A minibinder against Peptidase S24 from Nocardioides

The surface that the binder covers on Peptidase S24 from Nocardioides consists of beta strands and neighboring loops, where tryptophans and aliphatic side chains lie among many arginines. All structures and outcomes here are computed rather than measured, and each change in binding reflects how a structure prediction model rates a variant's interface.

Target sequence: MHSEREGHPGVDSGVGSGVGSRVRRRWGWAIVRGRSMEQGLRDGDRLLVRWGASPQIGDVVVARFPDGTLAVKRAAERRTTRTGAPGWWLLSDNPGEGVDSRHRGVVPAEDVLAVARRLVRRCRIRHIPSPASSVAPPV

Starting sequence of the 73-residue binder: QEYGEAGVFETEDGNLVEFRVRMELRGNGGLYIFFLEVDEEDIEGMSEEELDVFFAAAEVVAERALEKAEAAQ

Co-folded model of the target and the binder:
Amino acid sequence: MHSEREGHPGVDSGVGSGVGSRVRRRWGWAIVRGRSMEQGLRDGDRLLVRWGASPQIGDVVVARFPDGTLAVKRAAERRTTRTGAPGWWLLSDNPGEGVDSRHRGVVPAEDVLAVARRLVRRCRIRHIPSPASSVAPPV
Amino acid sequence: QEYGEAGVFETEDGNLVEFRVRMELRGNGGLYIFFLEVDEEDIEGMSEEELDVFFAAAEVVAERALEKAEAAQ
Repeated sequence: MHSEREGHPGVDSGVGSGVGSRVRRRWGWAIVRGRSMEQGLRDGDRLLVRWGASPQIGDVVVARFPDGTLAVKRAAERRTTRTGAPGWWLLSDNPGEGVDSRHRGVVPAEDVLAVARRLVRRCRIRHIPSPASSVAPPV
Repeated sequence: QEYGEAGVFETEDGNLVEFRVRMELRGNGGLYIFFLEVDEEDIEGMSEEELDVFFAAAEVVAERALEKAEAAQ
């Protein structure tokens, strides 16, 4: 059985500041912006993320696009960049909103910075009169 | 530039888990991202319920770090 090696891009930068060497910057939060990941994720929702993790197909990720913009997207397909390096086809969950790989192409794997592991409690479905009045239980 | 705040979480078993939350500006445009610095082995055995409590405690510390960073400027 093949095991994938965990390659972690360079967000792991906590060097020598008085904390023991076993401390890692592996967890954190990213704040969803905009409507591109509706209906499941709304502007202002917080995602508990694992920095430096390699995604699997279907994961929600934090990625850096070439213009330096950080965005939350879904890792839809493994792809190869124009130079032959590993990459991802990243998509908005709300296809009418936001910019994703349909507009910008393949994102290099090194620019996929984190994998979301949880929607934090602020993501609970609000009781607001909207077209989508049915709600899912919180996870 | 990084802004940080430390905390200690006591597990139901009485073990102490040390952690730090650091906030960094990335990606231009004012997106705040937060790094939780914790030894993975210290949280690896927690149930999902205890992990929720731990992450909620760390989130409070993250808010304090942000407040301190803003007050220092």

The binder's third strand pairs with the target backbone, Phe34 with target Trp29 and Leu36 with target Trp27, while its second helix lies over the same tryptophans. Each candidate is made from the working design, the best so far, and compared with it. Substitutions are always in the binder.

The first candidate combines Gly29 to Leu, Leu31 to Val, Phe35 to His and Phe55 to Trp. The modelled interface deteriorates, and the binder can no longer be placed reliably. Loop residue Leu31 had touched target Leu70, strand residue Phe35 target Arg25 and Trp51, and helix residue Phe55 target Trp27 and Leu48. Several nonpolar contacts are altered together, so none can be singled out.

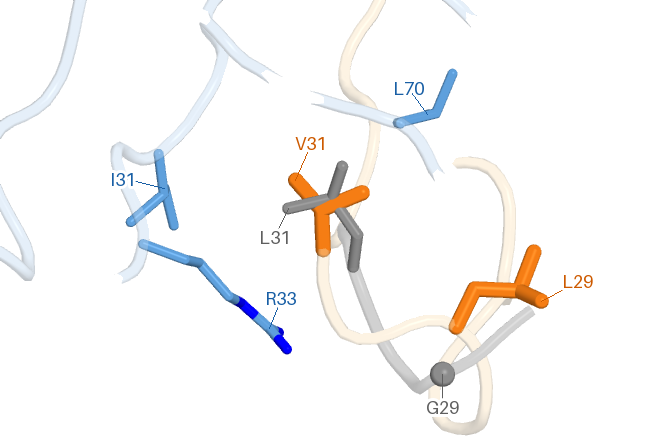
Leu31 to Val and Gly29 to Leu, overlaid on the earlier pose near target Ile31, Arg33 and Leu70, with old side chains gray, new ones orange and target residues blue. Each close-up shows one of several predicted models, with close polar atoms joined by dashes; the discussion ignores those that don't recur across predictions.

Val38 to Glu with Glu40 to Tyr comes out behind in the prediction, with an uncertain pose. Val38 only grazes the target, but Glu40, in the first helix, forms a salt bridge with target Arg50 that neutral tyrosine cannot reproduce.

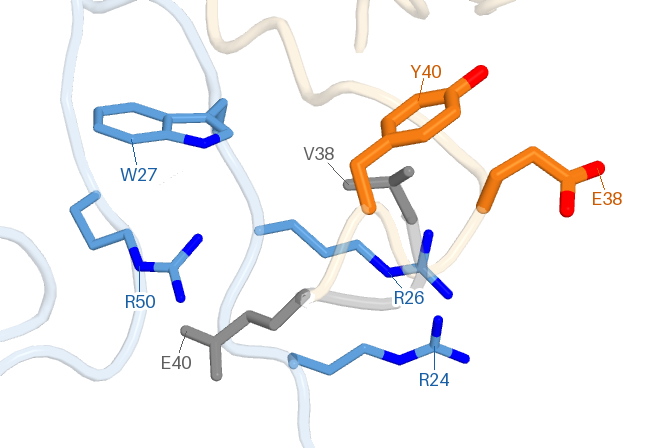
Glu40 to Tyr and Val38 to Glu near target Arg24, Arg26, Trp27 and Arg50.

For Glu24 to Met, Phe35 to Leu, Glu40 to Trp and Glu63 to Asp together, the predicted effect is strongly negative. No dependable pose emerges. Positions 24 and 63 had little or no target contact, making the loss of the Phe35 ring and the Glu40 charge the likelier causes.

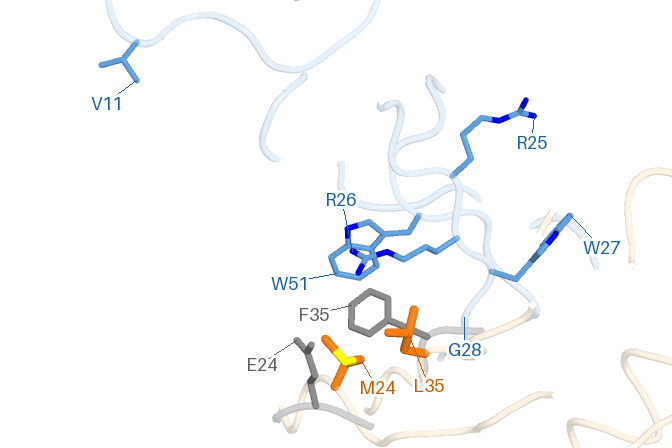
Phe35 to Leu and Glu24 to Met, with target residues including Arg25 and Trp51.

With Val21 to Ile, Phe34 to Tyr, Asp52 to Pro and Glu59 to Gln, the modelled interface deteriorates sharply and the placement is doubtful. Val21, Phe34 and Glu59 all bordered target Trp29. Proline cannot keep the salt bridge from Asp52 to target Arg118 and may also disturb the second helix.

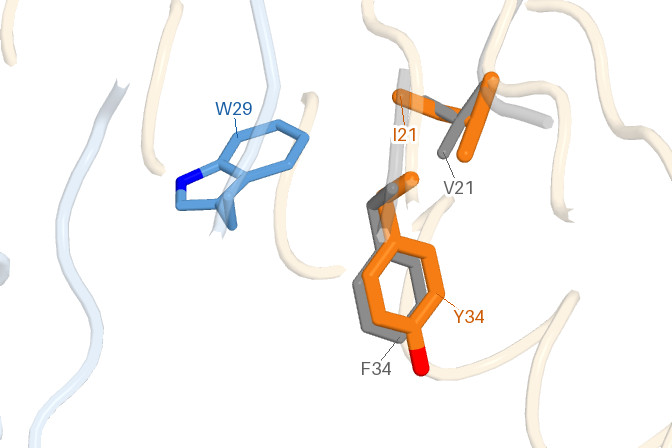
Phe34 to Tyr and Val21 to Ile, overlaid on the earlier pose beside target Trp29.

Tyr32 to Ala with Glu59 to Thr comes out ahead in the prediction and becomes the working design. The pose shifts. Whereas Tyr32 only brushed target Arg33, Ala32 rests against target Ile31 and shares a backbone hydrogen bond with it, extending the pairing between the chains. Thr59 keeps the contact with target Trp29, adds a hydrogen bond to it and reaches target Val120. Elsewhere, binder Glu40 meets target Arg26 and binder Glu48 pairs with target Arg118. Smaller side chains may allow a closer fit, though the two contributions cannot be separated.

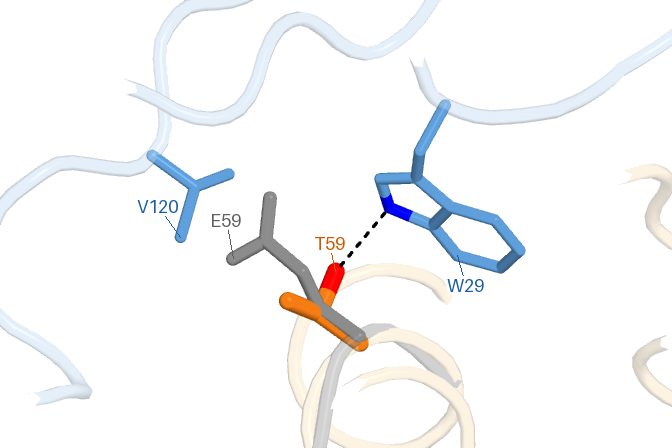
Glu59 to Thr beside target Trp29 and Val120, with the old binder overlaid on the new pose.

Glu63 to Asp, on its own, has a positive predicted effect and is kept. In the shifted pose, either acid forms a salt bridge from the second helix to target Arg46, so the contacts do not explain the gain. The shorter side chain may hold its charge in place with less flexibility to lose.

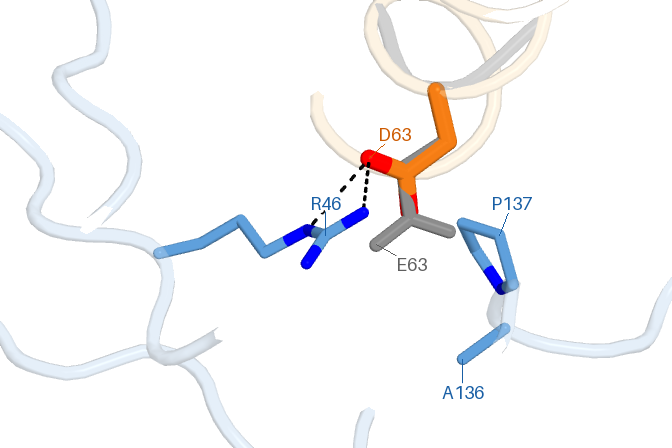
Glu63 to Asp near target Arg46, with the old binder overlaid on the new pose.

Leu36 to Glu with Glu40 to Gln falls far behind in the prediction, leaving the pose unresolved. Leu36 lies against target Trp27 and Trp29, where a carboxylate would probably be costly to bury. Glutamine at position 40 keeps the size of glutamate but lacks the charge that pairs with target Arg50.

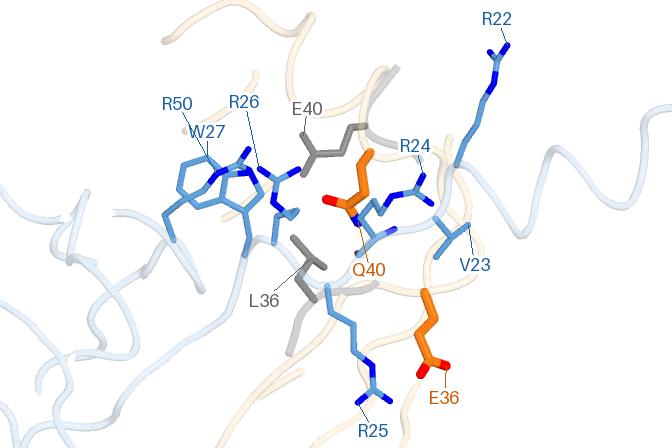
Glu40 to Gln and Leu36 to Glu, overlaid on the earlier pose near target Trp27 and Arg50.

Glu41 to Ala leaves the modelled interface about level, and the working design stands. This first-helix residue gives up its salt bridge with target Arg22. That pair seems dispensable, perhaps because water competes well for charges on a loop.

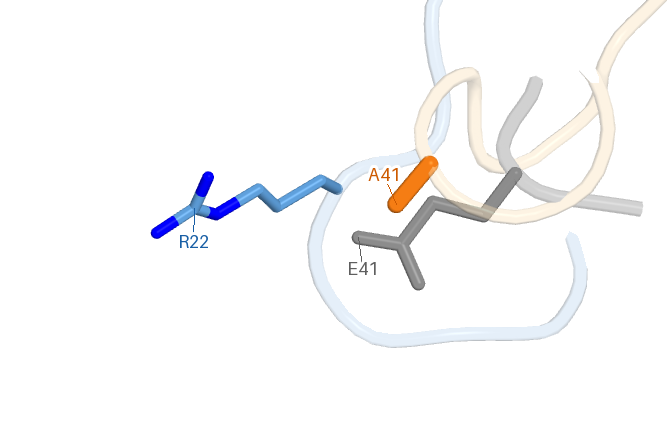
Glu41 to Ala beside target Arg22.

When Asn28 to Ser accompanies Leu66 to Tyr, the modelled interface improves greatly, and both are carried forward. Position 28, in a loop, goes from no steady contact to a light touch on target residues 68 to 70. In the second helix, Leu66 scarcely reached target Arg46, whereas Tyr66 lies against target Ile31. The ring covering this nonpolar side chain is a plausible source of the gain, although serine may contribute.

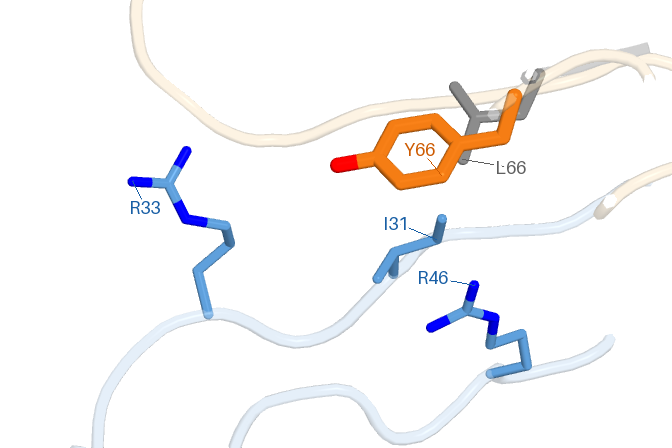
Leu66 to Tyr among target Ile31, Arg33 and Arg46.

The next candidate carries Phe34 to Leu, Phe35 to Ile, Asp39 to Met and Ala58 to Ser, and its predicted effect is strongly negative. Leu34 retains the pairing with target Trp29, but a hydrogen bond to target Trp51 disappears. Ile35 still meets that tryptophan and loses target Arg25, while Met39 trades target Ser21 and Arg22 for Val23. Ser58 hardly touches target Trp29, and binder Thr59 loses its hydrogen bond to it. New contacts elsewhere, including binder Ile33 with target Val62, apparently cannot offset a looser fit around the tryptophans.

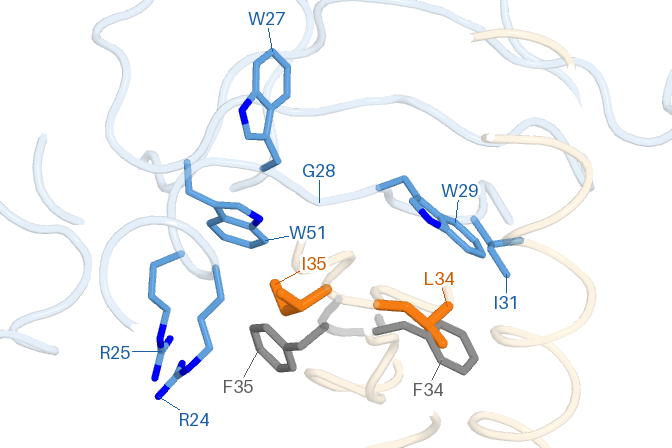
Phe34 to Leu and Phe35 to Ile near target Arg25, Trp29, Ile31 and Trp51.

Phe34 to Tyr, Phe35 to Tyr, Phe55 to Ile and Ala58 to Met together come out far behind in the prediction, with no trustworthy placement. The tyrosines bring hydroxyls into largely nonpolar contacts, isoleucine removes the ring beside target Trp27, and methionine may crowd target Trp29. Any of these could be responsible.

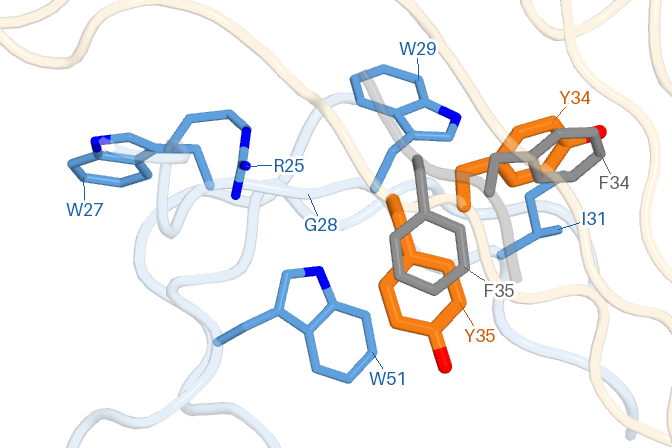
Phe34 to Tyr and Phe35 to Tyr near target Arg25, Trp29, Ile31 and Trp51.

With Leu36 to Val and Asp39 to Glu, the modelled interface deteriorates badly and the pose becomes uncertain. Both are chemically conservative, but valine may be too short to fill the space by target Trp27 and Trp29. Loop residue Asp39, which touched target Ser21 and Arg22, keeps its charge and grows longer.

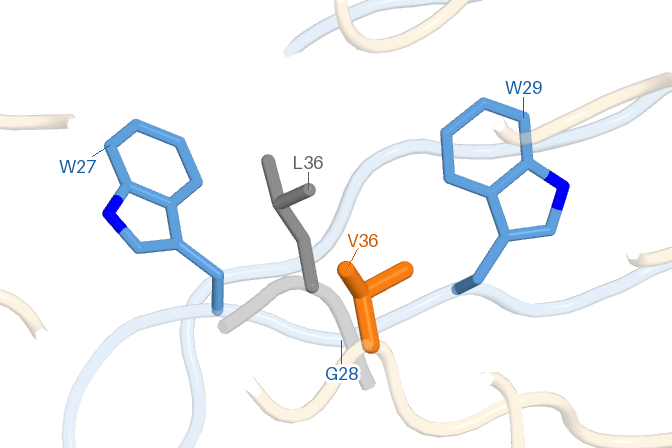
Leu36 to Val beside target Trp27, Gly28 and Trp29.

The predicted effect of Leu31 to Arg, Ala32 to Pro, Leu36 to Ile and Glu40 to Asp is strongly negative, again without a reliable pose. Arginine puts a charge where Leu31 met target Leu70, Ala71 and Val72. Proline has no backbone NH, which could break the pairing with target Ile31. Isoleucine changes the shape against the tryptophans, and aspartate may fall short of target Arg50.

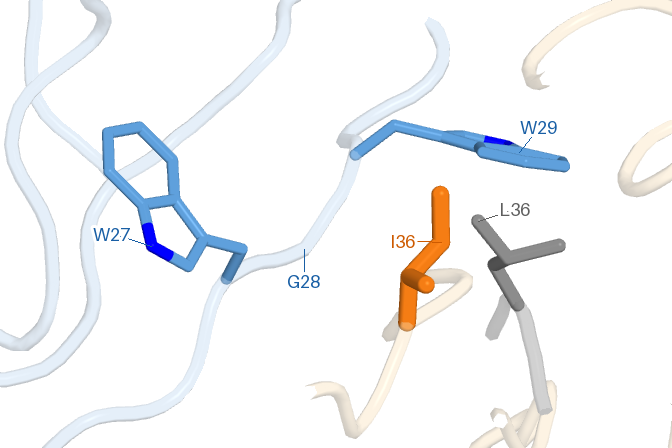
Leu36 to Ile beside target Trp27, Gly28 and Trp29.

Gln1 to Glu, Leu25 to Glu, Ala62 to Leu and Ala65 to Val come out ahead in the prediction, and all enter the working design. Only position 62, in the second helix, contacts the target steadily. Leucine keeps alanine's contact with target Trp29 and extends to target Arg46, while binder Thr59 loses some packing against Trp29 and binder Ile33 gains target Ala30. Better filling may explain the result, but the added negative charge could also suit this arginine-rich surface.

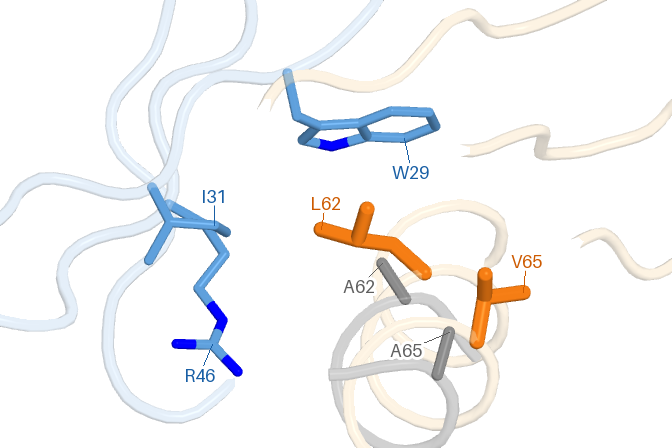
Ala62 to Leu and Ala65 to Val near target Trp29, Ile31 and Arg46.

Ala58 to Lys alone makes the modelled interface deteriorate sharply. Alanine sits snugly against target Trp29, whereas lysine makes only glancing contact. The disturbance spreads: binder Glu40 trades its salt bridge with target Arg50 for one with Arg26, and binder Asp52 loses a hydrogen bond to target His127. This helix position seems to need a small nonpolar group.

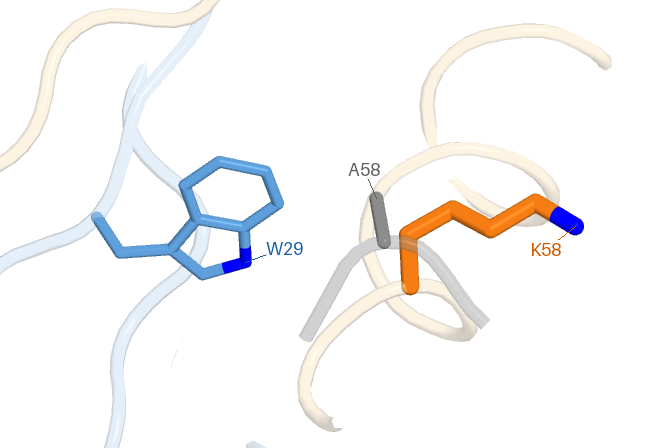
Ala58 to Lys beside target Trp29.

Glu70 to Gln has an essentially neutral predicted effect and is not adopted. It removes a salt bridge with target Arg33, suggesting that this pair near the end of the second helix adds little.

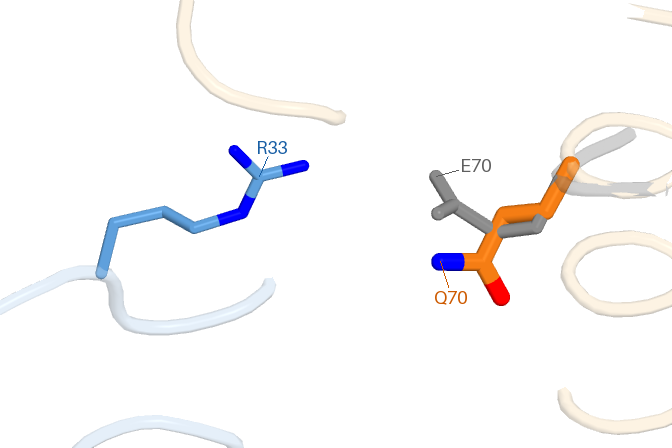
Glu70 to Gln beside target Arg33.

Glu48 to Thr with Phe55 to Tyr comes out behind in the prediction. By now Glu48 only skims target Arg118 and His127, and threonine makes no steady contact. Phe55 lies against target Trp27, Leu48 and Ile125, but tyrosine keeps only Leu48 and meets Arg118 instead. Binder Asp52 also loses contact with target Ile125. The hydroxyl may draw the ring out of its nonpolar site.

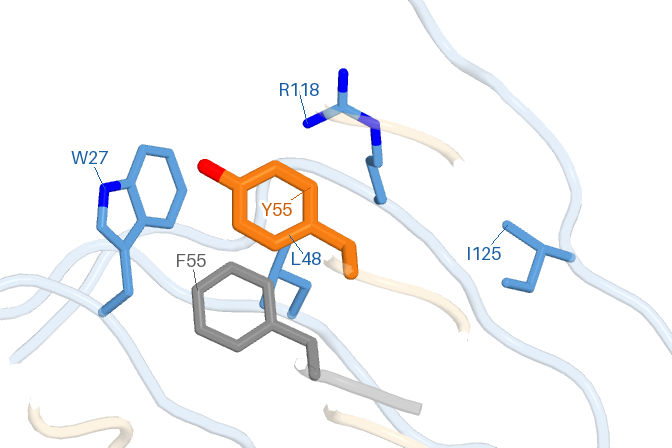
Phe55 to Tyr among target Trp27, Leu48, Arg118 and Ile125.

The best design overall is the one completed by the candidate containing Ala62 to Leu. It carries Glu1, Glu25, Ser28, Ala32, Thr59, Leu62, Asp63, Val65 and Tyr66, has a confidently modelled interface, and comes out far ahead of the start in the prediction.

Final sequence: EEYGEAGVFETEDGNLVEFRVRMEERGSGGLAIFFLEVDEEDIEGMSEEELDVFFAAATVVLDRVYEKAEAAQ

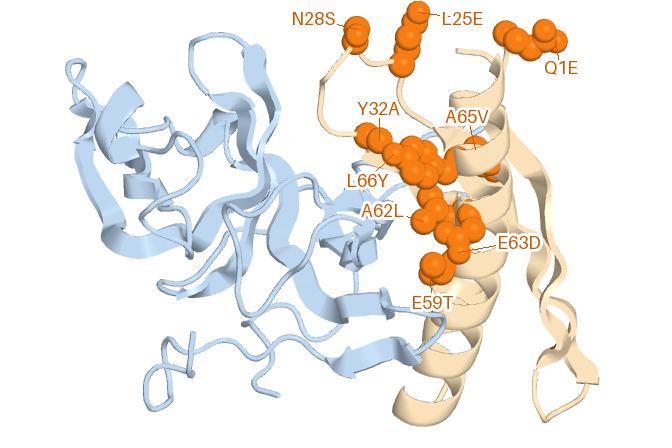
The final complex, with the target pale blue, the binder pale orange and side chains that differ from the start as orange spheres.

The predictions favor a binder whose backbone pairs with target Trp27, Trp29 and Ile31 through positions 36, 34 and 32. Its side chains there and nearby are nonpolar: Leu31, Ala32, Ile33, Phe34, Phe35 and Leu36. On the second helix they favor Phe55 in the nonpolar site by target Trp27, small Ala58, hydrogen-bonding Thr59 and Leu62 around target Trp29, and aromatic Tyr66 over target Ile31. Acids at binder positions 40, 52 and 63 meet target Arg50, Arg118 and Arg46, with aspartate preferred at 63, while those at 41 and 70 appear optional. The changes to avoid are lysine at 58 and, on the less direct evidence of combined substitutions, replacing Leu36, Glu40 or the interface phenylalanines, even with close relatives, or putting proline in the pairing segment or second helix.